User: A leucine on one of the target's helices has the antibody's heavy-chain loops gathered around it. The target is an HD domain-containing protein from Alphaproteobacteria, and the binder is an antibody Fv.

Target sequence: MAEHSLLVEKIFTNLNPNIDAKWQLMALLHDAPEYVIGDMISPVKAAIGTGYEALDLRLTEAIHRRFGLPAQTPSLIKKAIKAADVISAWLEAVQIAGFSQDEANKYFGKHEAALLKQFDIKLRPPKPVREDFITRAAILCARLN

Starting design: VH: QVQLVQSGAEVKKPGSSVKVSCKASGGSISELLISWVRQAPGQGLEWMGWILNDIEMKNYAQKFQGRVIITADESSNTAYMELNSLKSEDTAVYYCAKGFPDNPNIIIDYLGSGLDIWGQGTMVTVSS VL: DIVLTQTPLSLPVSLGDQASISCRSSQSVVYILGDIYLHWYLQKPGQSPKLLIYKVSNRFSGVPDRFSGSGSGTDFTLKISRVEAEDLGVYFCSQTDYSGTPTFGAGTKLELK

The predicted pose of the binder on its target:
């Protein structure tokens, strides 16, 4: 979902200030293969198994290439994106899905309160969210050179 | 446990270049922050630059900008520091050292980290 | 670049003394979430430097608890509660600014009277 992708990149950039725009763009694009495959339900994804992982890798590499990024995500960037993704899941659980902080901590870990306070998720219609995503991607692409 | 082993001592003439190697074992050089620090005889520590090769980040001290090239070769697991246009004041022991990130999931913690493992040092003597 | 000023440059002591070394930065060195990337090293004659204290006050693995670090803003201190012979050498503070540019203090030589 574009709102999730925007949140993940925002958290990634907050945790890693002054990082190169190509890594910020990789964070923004980390879920792009799921946009191509559409909204698969979890049982279908599990049934595909290693075939889904191979497809996801090929789609990620193709998307990176289209944006002028390195085909593969470096190990350190994968770790940094994963850390941002876990924090975004905590925020979405508490602020959108109605989890208590104790419940969110159990599933997504404990995080610094000062960090969590910086992000306020608002439910928005798809069009403004898509426009923000496109705008953010364009800004980052312009900074690649 | 990571270890860093540097190339041997060198004697150079003014105007020439030197390339010091720093081979890592017990970890991938590309996933480490590798910093280069020199120490002239009887003097303090002087930072020259660092590389975090996995994410293509480098930084050089302003004093050495244009004269220093820091690289890493993943296939040999070795980092290199090349210093060009050598002068007598470049006579020093050159160290490589790795960062110790408190949180390895945050890149700024690599860049700000203390240097926990140091190579043995490489003496470079520049004399006419 | 951020300048680190260490005082004193030479600190004569007797074994068993308390020692205190100051490191003052030209600018505040506070990052996101209050982390301060200020570190302390000991270099013994003929050896590479060794990390003692990282991020102001954290003792590195294997460092005795007689070493402590403190400070905030621009003023930082390394203390040794009871100096032992193996503590003699040159102490350096270092910092890394927000851009990832590290600098070192000039060093403080801890030596016997």
């Amino acid at each position: 979902m574009a709102e999730h992708s925007l949140l993940v990149e925002k958290i990634f950039t907050n945790l890693n200030p002054n990082i190169d725009a190509k890594w910020q763009l990789m964070a923004l694009l980390h879920d792009a293969p799921e946009y191509v495959i559409g909204d698969m339900i979890s049982p279908v994804k599990a049934a595909i198994g290693t075939g889904y992982e191979a497809l996801d890798l090929r789609l990620t590499e193709a998307i990176h290439r289209r944006f002028g990024l390195p085909a593969q995500t470096p190990s350190l960037i994968k770790k940094a994106i994963k850390a941002a993704d876990v924090i975004s899941a905590w925020l979405e659980a508490v602020q959108i899905a109605g989890f208590s902080q104790d419940e969110a901590n159990k599933y997504f870990g404990k995080h610094e309160a000062a960090l969590l306070k910086q992000f306020d998720i608002k439910l928005r219609p798809p069009k403004p969210v898509r426009e923000d995503f496109i705008t953010r991607a364009a800004i980052l692409c312009a900074r690649l050179n | 446990q990571v270890q860093l082993v540097q190339s041997g001592a060198e004697v150079k003439k003014p105007g020439s270049s030197v390339k010091v190697s720093c081979k890592a074992s017990g970890g991938s050089i590309s996933e480490l922050l590798i910093s280069w620090v020199r120490q002239a005889p009887g003097q303090g520590l002087e930072w020259m630059g660092w590389i975090l090769n996995d994410i293509e980040m480098k930084n050089y001290a302003q004093k050495f900008q244009g004269r220093v090239i820091i690289t890493a070769d993943e296939s040999s697991n070795t980092a290199y520091m090349e210093l060009n246009s050598l002068k007598s004041e470049d006579t020093a022991v050159y160290y490589c050292a790795k960062g110790f990130p408190d949180n390895p999931n945050i890149i700024i913690d690599y860049l700000g980290s203390g240097l926990d493992i140091w190579g043995q040092g490489t003496m470079v003597t520049v004399s006419s | 670049d951020i300048v680190l000023t260490q005082t004193p440059l030479s600190l004569p002591v007797s074994l068993g003394d308390q020692a205190s070394i100051s490191c003052r930065s030209s600018q505040s060195v506070v990052y996101i979430l209050g982390d301060i990337y200020l570190h302390w090293y000991l270099q013994k004659p003929g050896q590479s430097p060794k990390l003692l204290i990282y991020k102001v006050s954290n003792r590195f693995s294997g460092v005795p608890d007689r070493f402590s670090g403190s400070g905030s803003g621009t003023d930082f201190t390394l203390k040794i509660s009871r100096v032992e012979a193996e503590d003699l050498g040159v102490y350096f503070c270092s910092q890394t600014d927000y851009s990832g540019t590290p600098t070192f203090g000039a060093g403080t030589k801890l030596e016997l009277k």

How do they meet?

Advisor: All structures and outcomes here are computed predictions, not measurements. With each chain numbered sequentially, that leucine is target L76, touched by heavy-chain L52, D54 and Y110. The light chain reaches target P17 and L115.

User: Round one is heavy-chain I55W with light-chain Y98F. What changes?

Advisor: I55, in CDR-H2, packs on target I77 and makes a backbone hydrogen bond to target W23. Y98, in CDR-L3, rests on target P17. The variant is a poorer predicted binder, with no reliable pose. Tryptophan may be too bulky, but the lost tyrosine hydroxyl could also matter. Neither substitution is kept.

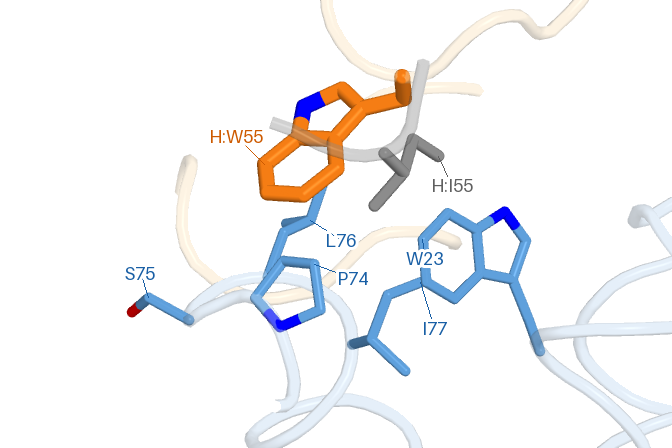
Heavy-chain I55W near target W23, L76 and I77, with the old side chain gray, the new orange and target residues blue. Here and below, any dashes link polar atoms that lie close in one sampled model; some don't hold up in repeat predictions, and the text doesn't count them.

User: What about light-chain L33P?

Advisor: L33, in CDR-L1, leans on target L115. The prediction is about level, so the starting design stays. Proline makes no lasting contact, suggesting that the L115 packing contributes little.

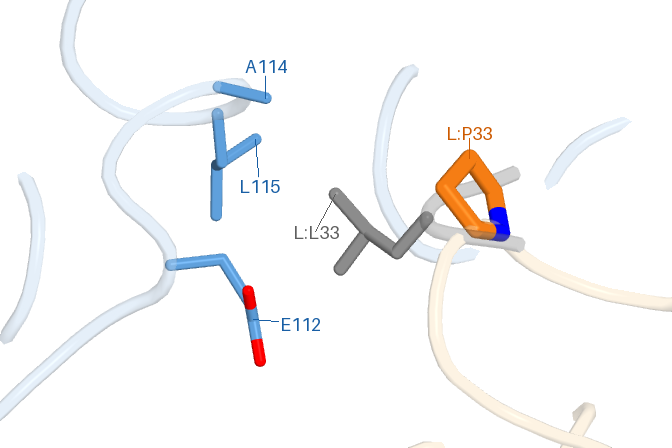
Light-chain L33P near target E112, A114 and L115.

User: And heavy-chain I55L alone?

Advisor: This replaces the isoleucine beside target W23 and I77 with its isomer. It comes out behind in the prediction and is dropped. No dependable pose emerges. Leucine is similarly hydrophobic but branches farther from the backbone, so shape probably matters here.

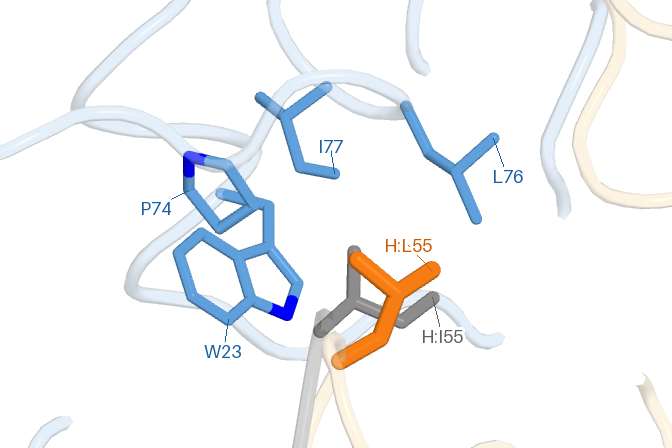
Heavy-chain I55L near target W23, L76 and I77.

User: How does light-chain L33S fare?

Advisor: Again the leucine on target L115 goes. This variant is a better predicted binder and becomes the best design so far. Serine only grazes target E112, but light-chain I32 gains packing on target Q118, and light-chain Y98 trades its P17 contact for a backbone hydrogen bond to target N18. The benefit may come from the loops resettling, in a way proline does not allow.

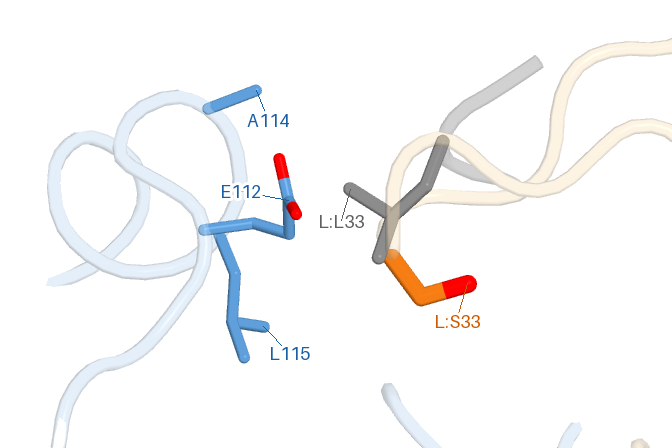
Light-chain L33S near target E112, A114 and L115.

User: What happens with heavy-chain I107N/I108H?

Advisor: Both sit in CDR-H3. I107 hydrogen-bonds through its backbone to target N16 and packs against N16, I19, L76 and A80, while I108 brushes target L15, N16 and P17. The pair falls far behind in the prediction and is discarded. The pose becomes uncertain. Polar side chains probably suit this largely hydrophobic patch badly, though their effects cannot be separated.

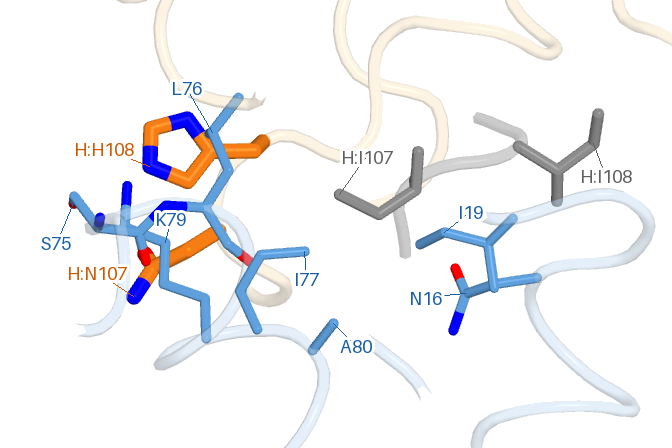
Heavy-chain I107N/I108H overlaid on the earlier design's pose, near target N16, I19, L76 and A80.

User: And heavy-chain Y110R?

Advisor: Y110, also in CDR-H3, lies against target L76. Arginine makes a far poorer predicted binder, so tyrosine stays. There is no trustworthy pose to inspect, but trading an aromatic ring for a positive charge likely uncovers the leucine and may repel nearby target K79.

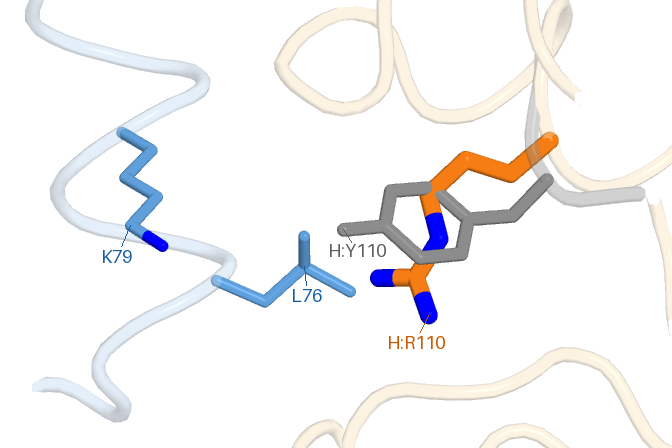
Heavy-chain Y110R near target L76 and K79.

User: Round seven combines heavy-chain D54Q with light-chain I32P/S99Y. What does that do?

Advisor: In the best design so far, D54 packs on target L76, I32 on target N14, L115 and Q118, and S99 skims target N18. The combination comes out ahead in the prediction, and all three carry forward. Q54 packs along target P74, S75 and L76, hydrogen-bonding to S75 and to the backbone of S75 and L76. P32 has no stable contact, and Y99 still only skims N18. Heavy-chain I55 gains L76, and light-chain Y98 regains P17. Glutamine's longer reach is a plausible reason, but no substitution is isolated.

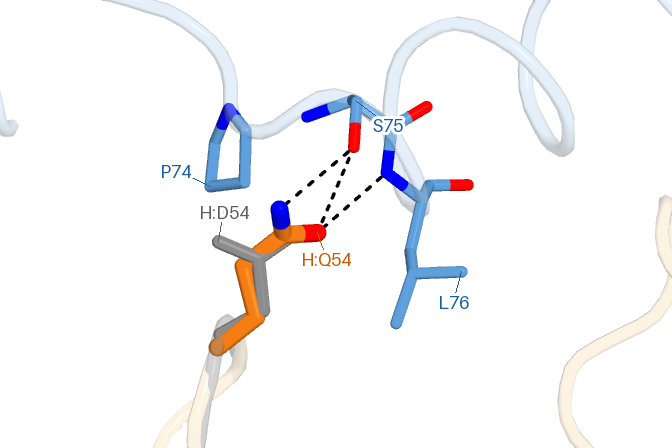
Heavy-chain D54Q near target P74, S75 and L76.

User: What about heavy-chain P104V with light-chain Y98S?

Advisor: P104 just reaches target K79, while Y98 has both its P17 packing and its backbone bond to N18. Predicted binding hardly moves, and the pair is set aside. Valine is as marginal as proline, and serine keeps only a faint touch on N18, so Y98's contacts look dispensable here.

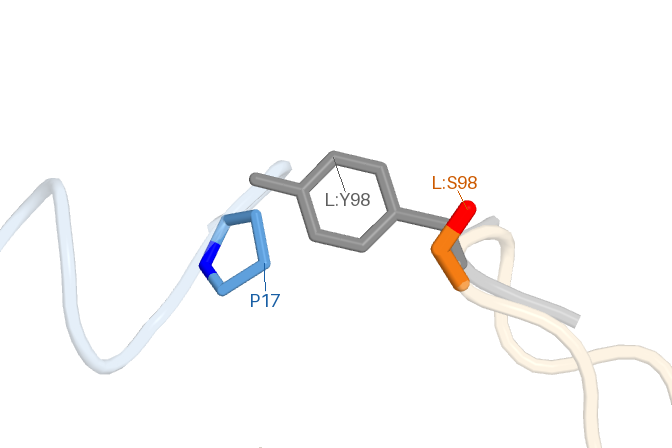
Light-chain Y98S near target P17.

User: And heavy-chain I107T/I108A?

Advisor: I107 has its backbone bond to target N16 and packs on N16, I19 and L76, and I108 now packs on target P17. The result is a far poorer predicted binder and is not kept. Threonine preserves the N16 contacts and adds a hydrogen bond there, but loses I19 and L76. Alanine only brushes the target. The added bond apparently cannot repay the hydrophobic packing lost across the pair.

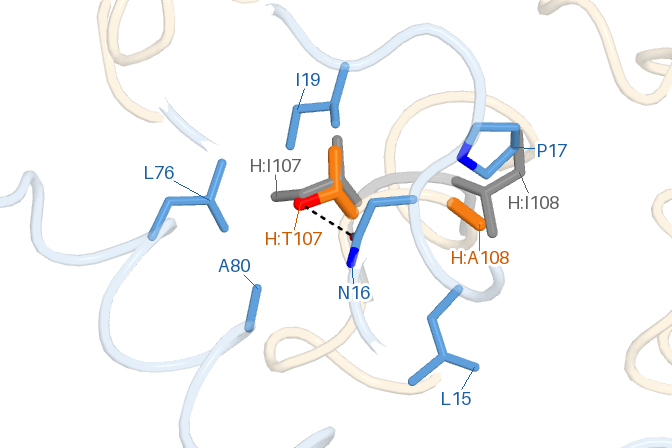
Heavy-chain I107T/I108A near target N16, P17, I19 and L76.

User: How about heavy-chain N105Y with light-chain S33L?

Advisor: N105, in CDR-H3, packs on target K79, and S33 now grazes target A114. Together they come out ahead in the prediction, giving a new best design so far. Y105 stays on K79, where a ring could cover more of the lysine's hydrocarbon stem. The restored leucine lands on target L15 rather than L115, while heavy-chain I108 loses its P17 packing. Either substitution could be responsible, and leucine's value may depend on its neighbours.

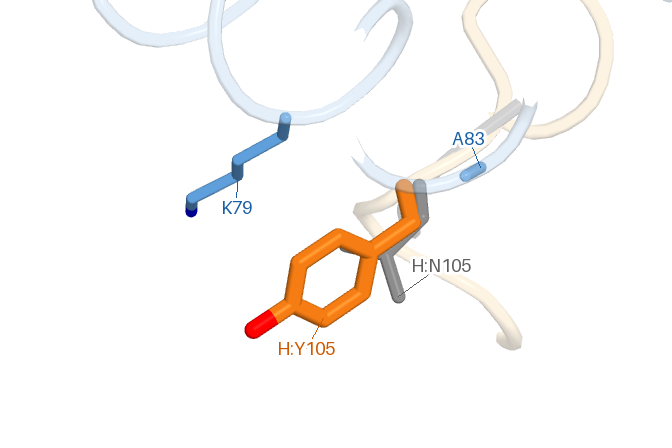
Heavy-chain N105Y near target K79 and A83.

User: Then heavy-chain Y105F/I108F?

Advisor: Y105 rests on target K79, and I108 lightly touches target L15 and N16. The prediction is essentially unchanged, so neither is adopted. Both phenylalanines keep those same contacts, suggesting that 105 needs no hydroxyl and 108 tolerates a larger hydrophobic group.

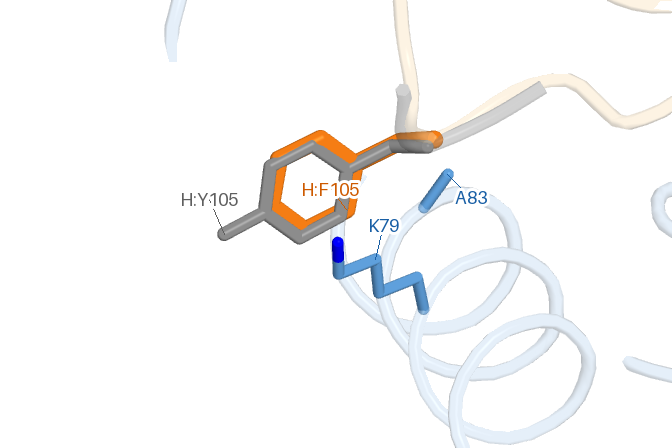
Heavy-chain Y105F near target K79 and A83.

User: What does heavy-chain Q54L/I107Y do?

Advisor: Q54 packs on target P74 and L76 and hydrogen-bonds to S75 and L76. I107 holds target N16, I19, L76 and A80. This pair lands far behind in the prediction and is dropped. No convincing pose remains. Tyrosine may overfill the space at 107, and leucine cannot make glutamine's side-chain hydrogen bonds, but the blame cannot be divided.

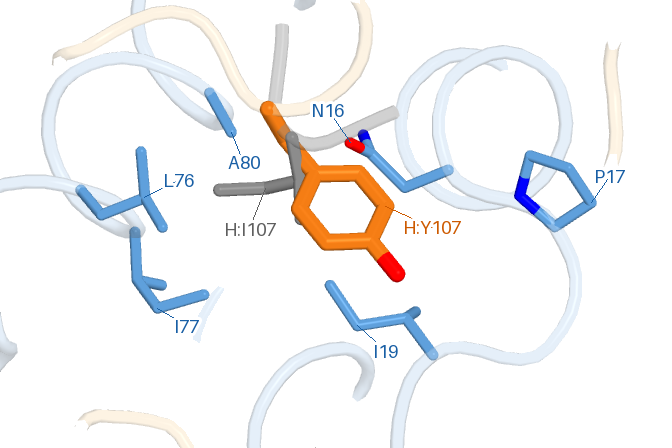
Heavy-chain I107Y near target N16, I19, L76 and A80.

User: And heavy-chain L111I/S113G?

Advisor: Neither CDR-H3 residue touches the target consistently. The variant is a better predicted binder and takes over as the best design so far. The new residues make no lasting contact either, while heavy-chain I106 loses target L15 and I107 loses target I19. The contacts do not explain the gain, though a change in loop shape is possible.

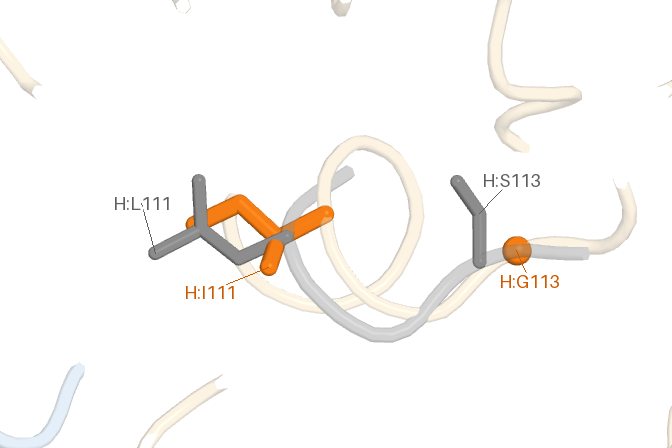
Heavy-chain L111I/S113G, with no target residue close enough to draw.

User: What about heavy-chain Q54L/E56Y/Y105Q?

Advisor: Q54 sits along target P74 to L76, E56 forms a salt bridge with target K22, and Y105 packs on target K79 and K82. The trio is a far poorer predicted binder and is discarded. Its placement is unreliable. Losing the charge pair and the ring are both plausible causes, as is leucine at 54.

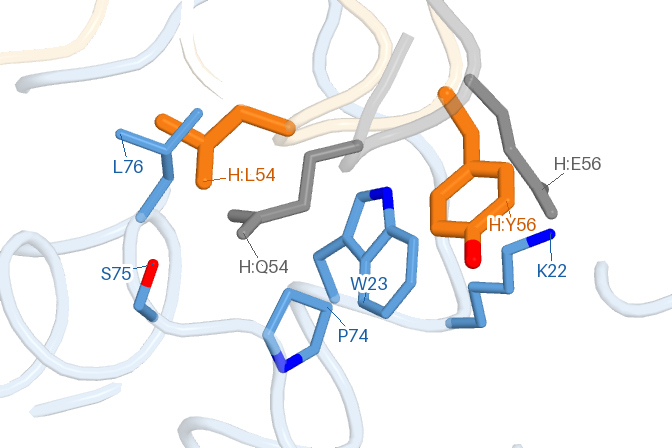
Heavy-chain Q54L/E56Y overlaid on the earlier design's pose, near target K22, W23, P74, S75 and L76.

User: And heavy-chain Q54I alone?

Advisor: This replaces the glutamine that packs on target P74 and L76 and hydrogen-bonds to S75 and L76. The prediction is about even, and glutamine stays. Isoleucine keeps the packing without those bonds. Heavy-chain I55 also loses P74, and I107 its backbone bond to N16. Glutamine's hydrogen bonds therefore seem optional, and their loss alone is unlikely to explain the Q54L results.

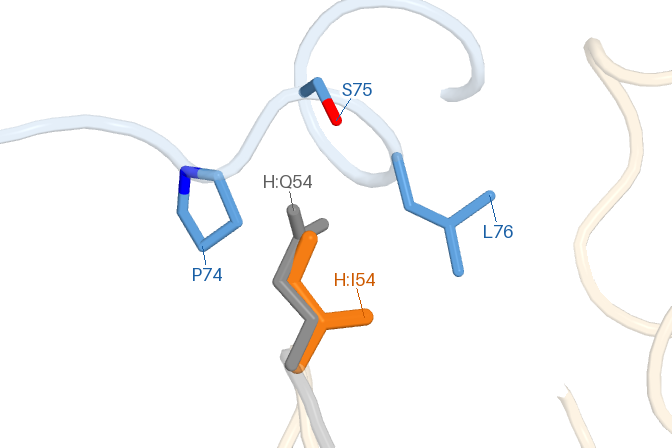
Heavy-chain Q54I near target P74, S75 and L76.

User: Which design is best overall?

Advisor: The one from round thirteen, with heavy-chain D54Q/N105Y/L111I/S113G and light-chain I32P/S99Y, and light-chain 33 back at leucine. It is a far better predicted binder than the start, with a confidently modelled interface.

Final design: VH: QVQLVQSGAEVKKPGSSVKVSCKASGGSISELLISWVRQAPGQGLEWMGWILNQIEMKNYAQKFQGRVIITADESSNTAYMELNSLKSEDTAVYYCAKGFPDNPYIIIDYIGGGLDIWGQGTMVTVSS VL: DIVLTQTPLSLPVSLGDQASISCRSSQSVVYPLGDIYLHWYLQKPGQSPKLLIYKVSNRFSGVPDRFSGSGSGTDFTLKISRVEAEDLGVYFCSQTDYYGTPTFGAGTKLELK

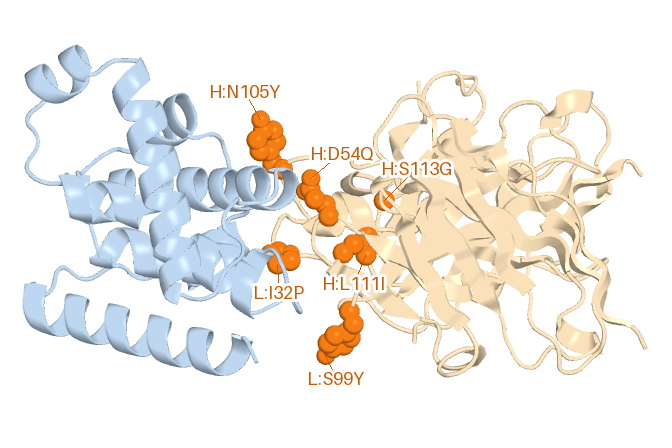
The final complex, target pale blue and binder pale orange, with side chains that differ from the start as orange spheres.

User: So what does this target want from a binder?

Advisor: The predictions favor hydrophobic cover around target L76, supplied by heavy-chain L52, I55, I107 and Y110. They favor isoleucine at 55, against target W23 and I77, and tyrosine over arginine at 110. Isoleucine also looks best at 107, between target N16 and A80, although every change there came with another.

Around that core, heavy-chain 54 accepts glutamine or isoleucine against target P74 and L76, and 105 accepts tyrosine or phenylalanine on target K79. Heavy-chain E56 pairs with target K22 and seems worth keeping, though it is never changed alone. The light chain, which ends up on target N14, L15 and P17, appears more tolerant.

The predictions argue against reshaping heavy-chain 55, putting a positive charge at 110, making 107 polar or bulky, and trading hydrophobic packing in that core for an extra hydrogen bond.